# Interface edits in an antibody Fv against a SpoVG family protein

The target is a SpoVG family protein from the Microgenomates group: MEMRDVKIKVFIKDKGNLIANANVSINTVLFSFVTIKGFQIWKSDRFNERLQEQVNITPPTKQTYGRYTPQVFFEDKNKWFELEQMVYDAFNTERQKGNSKPATEEVNIDDIPDNL

The starting Fv, with heavy (HC) and light (LC) chains each numbered sequentially: VH: EVQLQESGPSLVKPSQTLSLTCSVTGDSVSSGSWSWIRKFPGNKLEYMGYISSDGTPSYHPSLKSRISITRDTSKNQYYLQLNSVTTEDTATYYCARSSLDYWGQGTSVTVSS VL: DIVLTQSPATLSVTPGDSVSLSCRASQSVMFSLHWYQQKSHESPRLLIKYADDLESGIPSRFSGSGSGTDFTLSINSVETEDFGMYFCQQDFFFPLTFGGGTKLEIK

The predicted pose of the binder on its target:
């Protein structure tokens, strides 16, 4: 990781295609740490070449009538991919803890990539 | 090098089932995800669905009621069945690795009386 | 489903011209937009992945740009082998969808 300017907290899910949520805190010049909640990690039928796994990582989205829109947009593709990797790395670390303990967290039954 | 090849009938009558085979070499059907895509007259491409590495299929919602995608890992093949075809199913059918980086040559299927 | 609208539908050019093909998505697909070429009687060939990543083996005269809803495929100095159909494709949302295509033809 670059400077300690990004903090990520992952919440493993064990139901359906949504396999985790993540909250991403970014240290900003103007406002100190700003936390963006609701990043999602989905099982995917597409192999993600950067992450070397069949997962899809999305920023928070809002669904309206079968359409969904990211609520946060990263204007630089490479910076988005760096953040994607950080989220995946945090997910991987948290997932490895779960391999030694049963998952006890209640899983939301909505398995689609939106929060509506 | 990954190679895919479609095979099956070029003519199918309305109301019948279209059955196609994709033969894969240079990769294992059991270790990846494999797709079917079709191109209609007029150059419209439609993603039909895939079968995942664990054998679970997923289908385009418009085809869900009449499509089946299956595989035989011992033959390194996967298959498309499309039931109750109409003339609107006339298209060139492609198999592809789901990353869509390797495609078969395509097979032209006409649905006609 | 995400609708990808490609323009122009047909683009007539002379070899050596430089061209740009447009793809507009009905909602943001972030960077998950890919470009394919399909020549007559051939299967589609992946050119560009993730908006601007040139696929291995594709000539450097091809390039991509854009994000969100607006994407461009550019061909610098079109060669005779470049004539054919060009499709964009998104895989940010299931199901995967393709654009209607742009035909690149000789003037």
């Amino acid at each position: 990781m670059e400077m300690r300017d990004v903090k990520i907290k992952v919440f493993i899910k064990d139901k359906g295609n949504l396999i985790a949520n993540a909250n991403v805190s970014i240290n900003t010049v103007l406002f100190s740490f700003v936390t963006i909640k609701g990043f999602q990690i989905w099982k995917s039928d597409r192999f993600n070449e950067r992450l070397q796994e069949q997962v899809n990582i999305t920023p928070p989205t809002k669904q309206t009538y079968g359409r969904y829109t990211p609520q946060v947009f990263f204007e630089d593709k490479n910076k988005w991919f760096e953040l994607e990797q950080m989220v995946y790395d945090a997910f991987n670390t948290e997932r490895q803890k779960g391999n030694s303990k049963p998952a006890t967290e209640e899983v939301n039954i909505d398995d689609i990539p939106d929060n509506l | 090098e990954v190679q895919l090849q479609e095979s099956g009938p070029s003519l199918v009558k309305p109301s019948q089932t279209l059955s196609l085979t994709c033969s894969v070499t240079g990769d294992s059907v059991s270790s990846g995800s494999w797709s079917w895509i079709r191109k209609f007259p007029g150059n419209k491409l439609e993603y039909m669905g895939y079968i995942s590495s664990d054998g679970t299929p997923s289908y385009h919602p418009s085809l869900k009621s009449r499509i089946s995608i299956t595989r035989d890992t011992s033959k390194n093949q996967y298959y498309l069945q499309l039931n109750s075809v109409t003339t609107e199913d006339t298209a060139t059918y492609y198999c592809a690795r789901s990353s869509l980086d390797y495609w078969g040559q395509g097979t032209s299927v006409t649905v006609s009386s | 489903d995400i609708v990808l609208t490609q323009s122009p539908a047909t683009l007539s050019v002379t070899p050596g011209d430089s061209v740009s093909l447009s793809c507009r998505a009905s909602q943001s697909v972030m960077f998950s937009l890919h470009w394919y070429q399909q020549k007559s009687h051939e299967s589609p060939r992946l050119l560009i992945k993730y908006a601007d990543d040139l696929e291995s083996g594709i000539p450097s005269r091809f390039s991509g740009s854009g994000s969100g809803t607006d994407f461009t495929l550019s061909i610098n100095s079109v060669e005779t082998e470049d004539f054919g159909m060009y499709f964009c494709q998104q895989d940010f949302f299931f199901p995967l969808t393709f654009g209607g295509g742009t035909k690149l033809e000789i003037k």

All structures and changes in binding are computed predictions, and none has been checked by experiment.

Trial 1. With LC Y50->K in CDR-L2, computed binding goes down. The tyrosine lies against target F81, and its backbone hydrogen-bonds to target K77. The variant cannot be placed reliably, but lysine plausibly gives up aromatic packing while bringing a like charge near target K77. The starting design remains the reference.

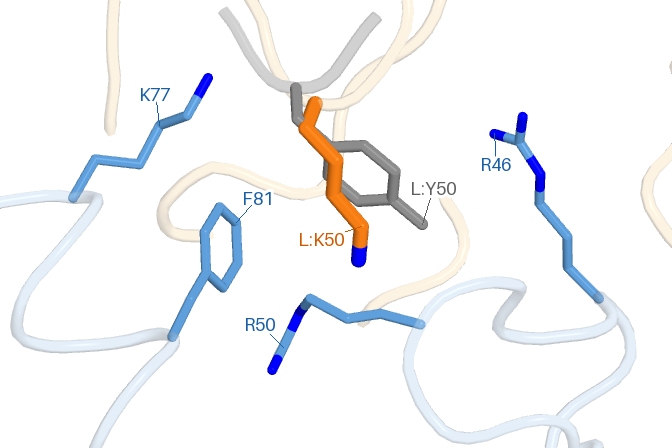
LC Y50->K, with the old side chain in gray, the new one in orange, and target R46, R50, K77 and F81 in blue. These views use one predicted model apiece and draw its polar contacts as dashes; the description keeps to bonds found in a majority of the models.

Trial 2. LC M30->W in CDR-L1 makes the modelled interface deteriorate, and is dropped. Methionine sits among target P59, P70, F73 and W80. No dependable structure emerges for tryptophan, whose rigid rings may be too bulky for this hydrophobic patch.

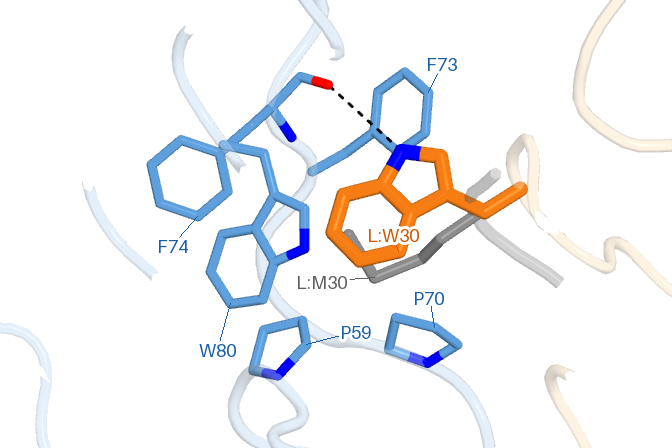
LC M30->W among target P59, P70, F73 and W80.

Trial 3. LC F31->A in CDR-L1 and LC D91->G in CDR-L3 together lower computed binding. In the reference, LC F31 contacts target D76, K77 and W80, while LC D91 forms a salt bridge with target R46. The variant's pose is uncertain, and losing either the ring or the charge could be responsible. Neither edit is kept.

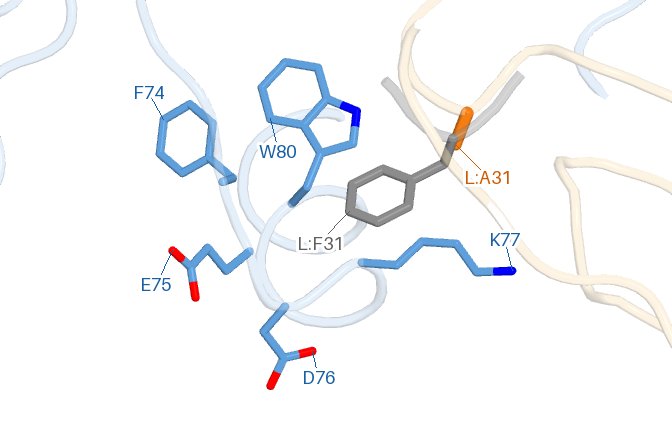
LC F31->A beside target D76, K77 and W80.

Trial 4. When LC F31->N is paired with LC Y50->M, the modelled interface deteriorates. The edits remove the rings that rest on target W80 and F81, both helical residues. Lost aromatic packing is a likely cause, although the new contacts cannot be assigned. The reference stands.

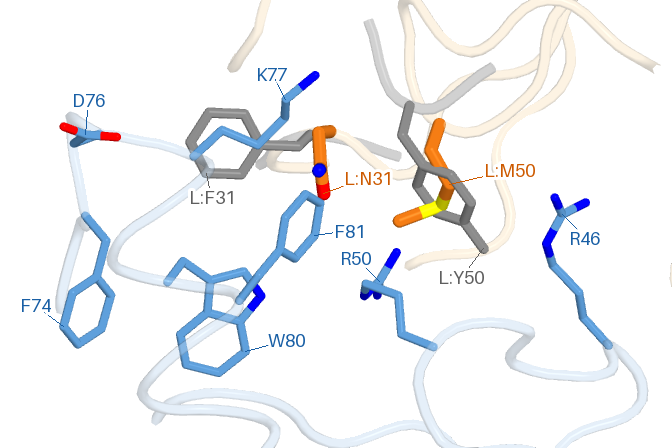
LC F31->N and LC Y50->M near target K77, W80 and F81.

Trial 5. LC F92->Y in CDR-L3 sends computed binding sharply up. Phenylalanine contacts target T58 and P70. Tyrosine instead lies along target strand residues N56 and T58, hydrogen-bonding to N56 through its own backbone and to the target I57 backbone through its hydroxyl. The Fv shifts: HC Y50 trades packing on target D45 for packing on F47 and hydrogen bonds to both backbones, while LC Q27 releases target R67 and Y68. The added polar contacts probably outweigh these losses, and the variant becomes the reference.

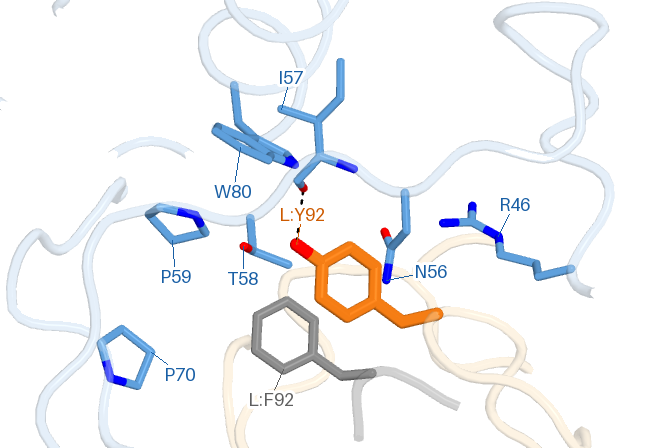
LC F92->Y alongside target N56, I57, T58 and P70.

Trial 6. The edits are HC S52->T in CDR-H2 and LC F31->Y, and the modelled interface improves. LC Y31 stays against target K77 and W80, exchanges D76 for F73, and hydrogen-bonds to the target backbone at F74 and E75. HC T52 only grazes target Q54, where serine had no stable contact. LC Q27 also regains its bond to target Y68. The new hydroxyl seems the likelier contributor, but neither edit is tested alone. Both are carried forward.

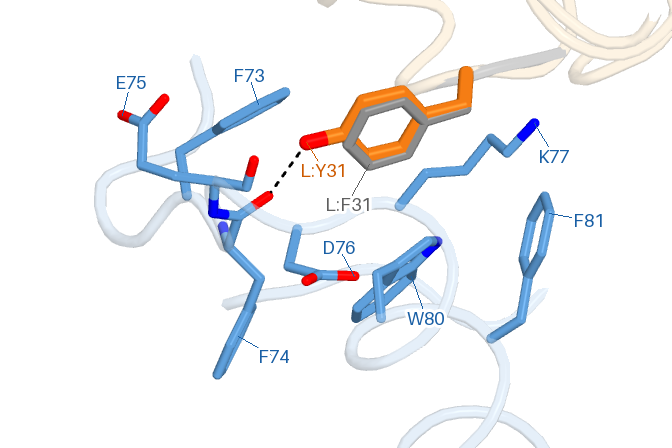
LC F31->Y with target F73, F74, E75, K77 and W80.

Trial 7. After LC F94->Y in CDR-L3, computed binding goes down steeply. Phenylalanine touches target D45 and R46, whereas tyrosine retains only D45. HC S58 loses its hydrogen bond to target Q54, although LC D91 gains a salt bridge with target R46. The hydroxyl finds no target partner, so burying it may be costly. The edit is discarded.

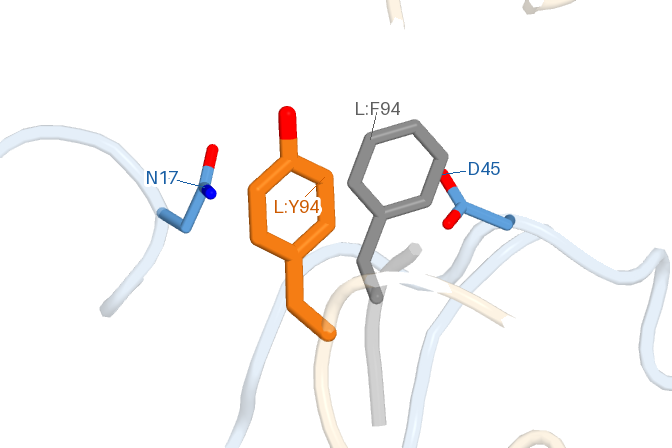
LC F94->Y near target N17 and D45, with the old binder superimposed on the new pose.

Trial 8. Combining LC Y92->L and LC F93->L in CDR-L3 makes the modelled interface deteriorate markedly. LC Y92 had hydrogen bonds to target N56 and I57, and LC F93 rested on target L116. The leucines merely brush the target around N56, T58, Y68 and P70, and the Fv moves. Their shorter, branched side chains appear to cover these strands poorly. The reference is unchanged.

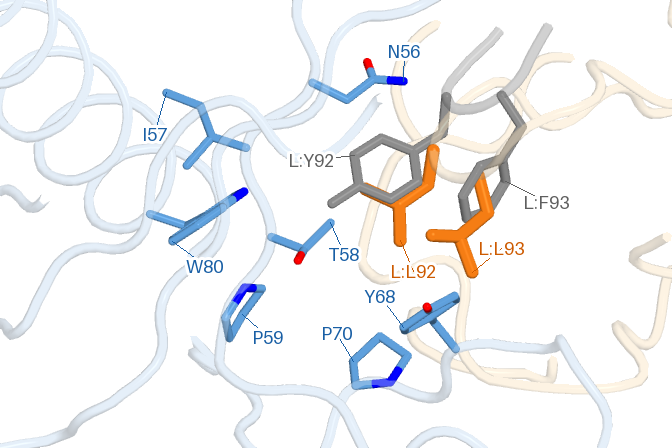
LC Y92->L and LC F93->L facing target N56, T58, Y68 and P70.

Trial 9. HC Y50->F in CDR-H2 with LC Y92->F brings a large fall in computed binding. HC F50 contacts target D45 and Q54 but lacks the tyrosine's hydrogen bonds to target Q54 and the D45 and F47 backbones. LC F92 keeps its backbone bond to target N56 but cannot bond to I57, and the pose shifts. This suggests that at least one hydroxyl matters, and both tyrosines stay.

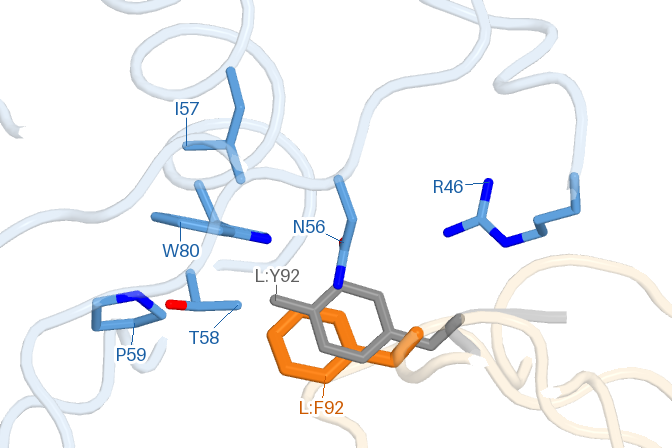
LC Y92->F next to target N56, I57 and T58.

Trial 10. With HC Y50->M and LC D91->Y, computed binding goes down. Methionine preserves packing against target F47 but none of the tyrosine's hydrogen bonds. LC Y91 retains a backbone bond to target R46, adds one to the target F47 backbone, and contacts target F47 and E49. These gains may not offset losing the HC hydroxyl or the LC negative charge. The pair is set aside.

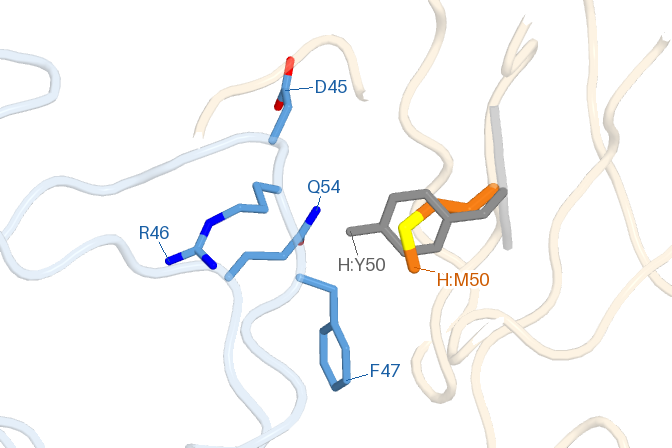
HC Y50->M beside target D45, R46, F47 and Q54.

Trial 11. LC Y92->L is combined with LC F94->W, and the modelled interface deteriorates greatly. The original rings together cover target D45, R46, N56 and T58. With no trustworthy pose for the variant, the missing hydroxyl and crowding by tryptophan are only possible explanations. The reference holds.

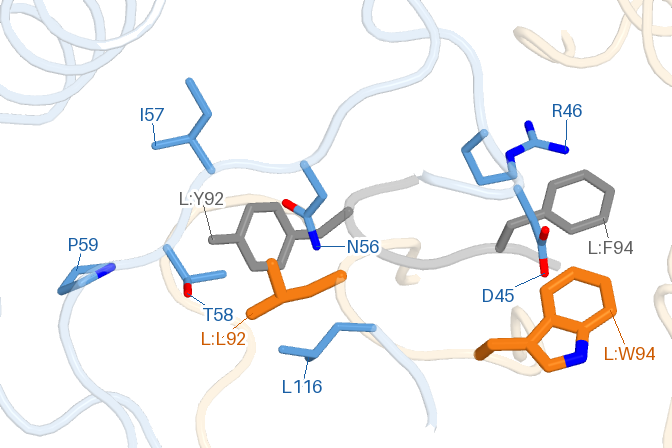
LC Y92->L and LC F94->W with target D45, R46, N56 and T58.

Trial 12. LC F94->M and LC L96->S, both in CDR-L3, lower computed binding substantially. Methionine leaves target R46 and extends along target K43, S44 and D45. Serine touches target D45 and bonds to it through its backbone, where leucine had no lasting contact. As the Fv shifts, HC S33 and HC Y47 gain hydrogen bonds, but HC Y50 loses those to target D45 and F47. This exchange does not explain so large a drop. Neither edit is retained.

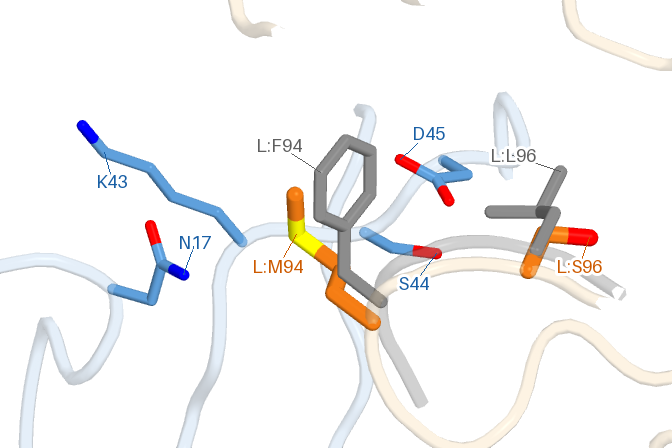
LC F94->M and LC L96->S near target K43, S44 and D45, with the old binder overlaid on the new pose.

Trial 13. Under LC S28->L in CDR-L1, the modelled interface deteriorates severely. Leucine keeps serine's contact with target P70 and reaches target F73, but neighbouring LC Q27 loses its hydrogen bond to the target Y68 backbone. The extra bulk may displace the loop, and serine stays.

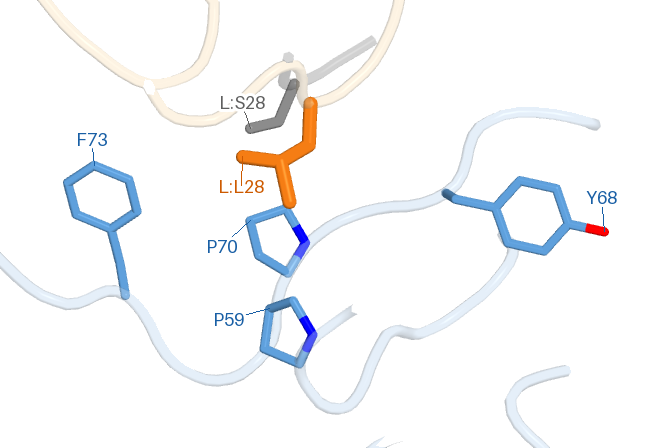
LC S28->L by target Y68, P70 and F73.

Trial 14. LC S32->N in CDR-L1 accompanies LC F94->M, and computed binding goes up. Serine only skims target R46 and R50, whereas the longer asparagine hydrogen-bonds to target N56. Methionine again follows target K43 to D45, with a similar HC rearrangement to that in trial 12. The opposite outcomes suggest that gaining LC N32, keeping LC L96, or both make the difference. This variant becomes the reference.

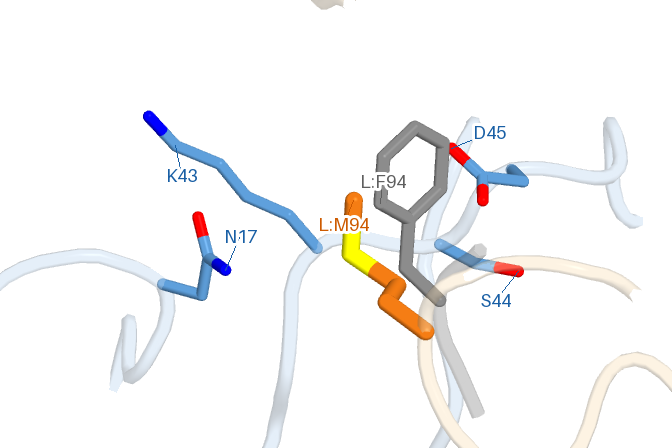
LC F94->M near target N17, K43, S44 and D45, with the old binder aligned to the new pose.

Trial 15. HC S33->N in CDR-H1 together with LC L96->S makes the modelled interface deteriorate. Asparagine maintains the hydrogen bond to target Q54 and adds packing against target F47 and Q54. LC S96 contacts target D45 just as leucine does, so the contacts do not account for the decline. Both edits are dropped.

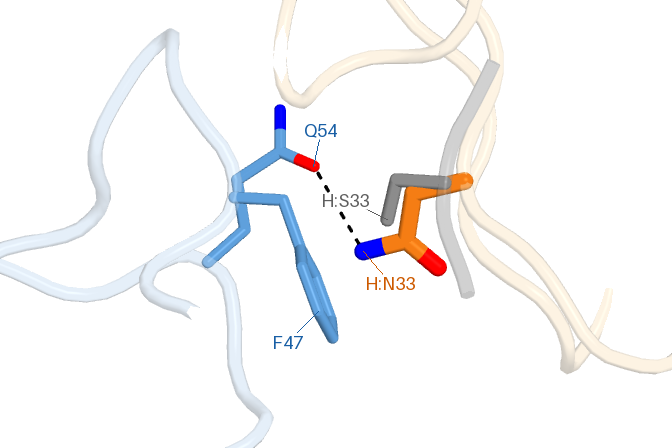
HC S33->N with target F47 and Q54.

The best design is the reference from trial 14, carrying HC S52->T and LC F31->Y, S32->N, F92->Y and F94->M. Its interface is modelled with confidence, and its computed binding is far above that of the start.

Final sequence: VH: EVQLQESGPSLVKPSQTLSLTCSVTGDSVSSGSWSWIRKFPGNKLEYMGYITSDGTPSYHPSLKSRISITRDTSKNQYYLQLNSVTTEDTATYYCARSSLDYWGQGTSVTVSS VL: DIVLTQSPATLSVTPGDSVSLSCRASQSVMYNLHWYQQKSHESPRLLIKYADDLESGIPSRFSGSGSGTDFTLSINSVETEDFGMYFCQQDYFMPLTFGGGTKLEIK

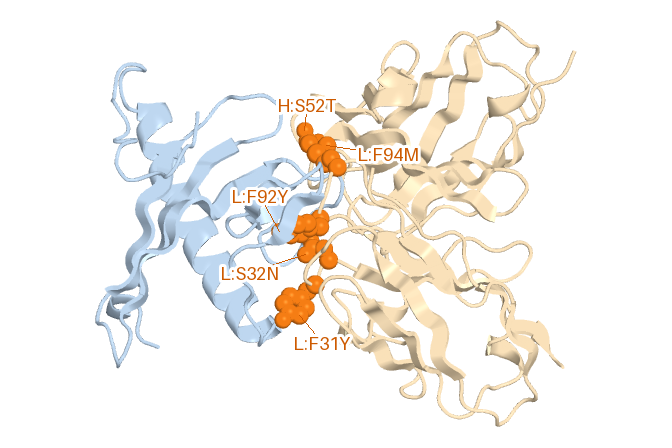
The final complex, with the target in pale blue, the binder in pale orange, and side chains that differ from the start as orange spheres.

The predictions favor an interface carried mainly by the LC. Target F73, W80 and F81 suit flexible, hydrophobic LC M30 and aromatic LC Y31 and Y50, with the LC Y31 hydroxyl reaching the target backbone. Nearby, LC D52 and D53 complement the charge of target K77, and LC K49 pairs with target E49. The target strand at N56 to T58 favors tyrosine at LC 92, although its bond to I57 is absent from the final model, and accepts a hydrogen-bonding amide at LC 32. Around target K43 to F47, the models favor hydrogen-bonding tyrosines at HC 47 and 50, with LC D91 against target R46 and LC M94 in the company of LC N32 and L96.

The predictions disfavor extra bulk at LC 28 and 30, lysine at LC 50 and tyrosine at LC 94. Paired edits also argue, less directly, against removing the rings at LC 31 and 92, the hydroxyl at HC 50 or the leucine at LC 96. An added hydroxyl is favored where it finds a hydrogen-bond partner, while extra contacts alone do not ensure better computed binding.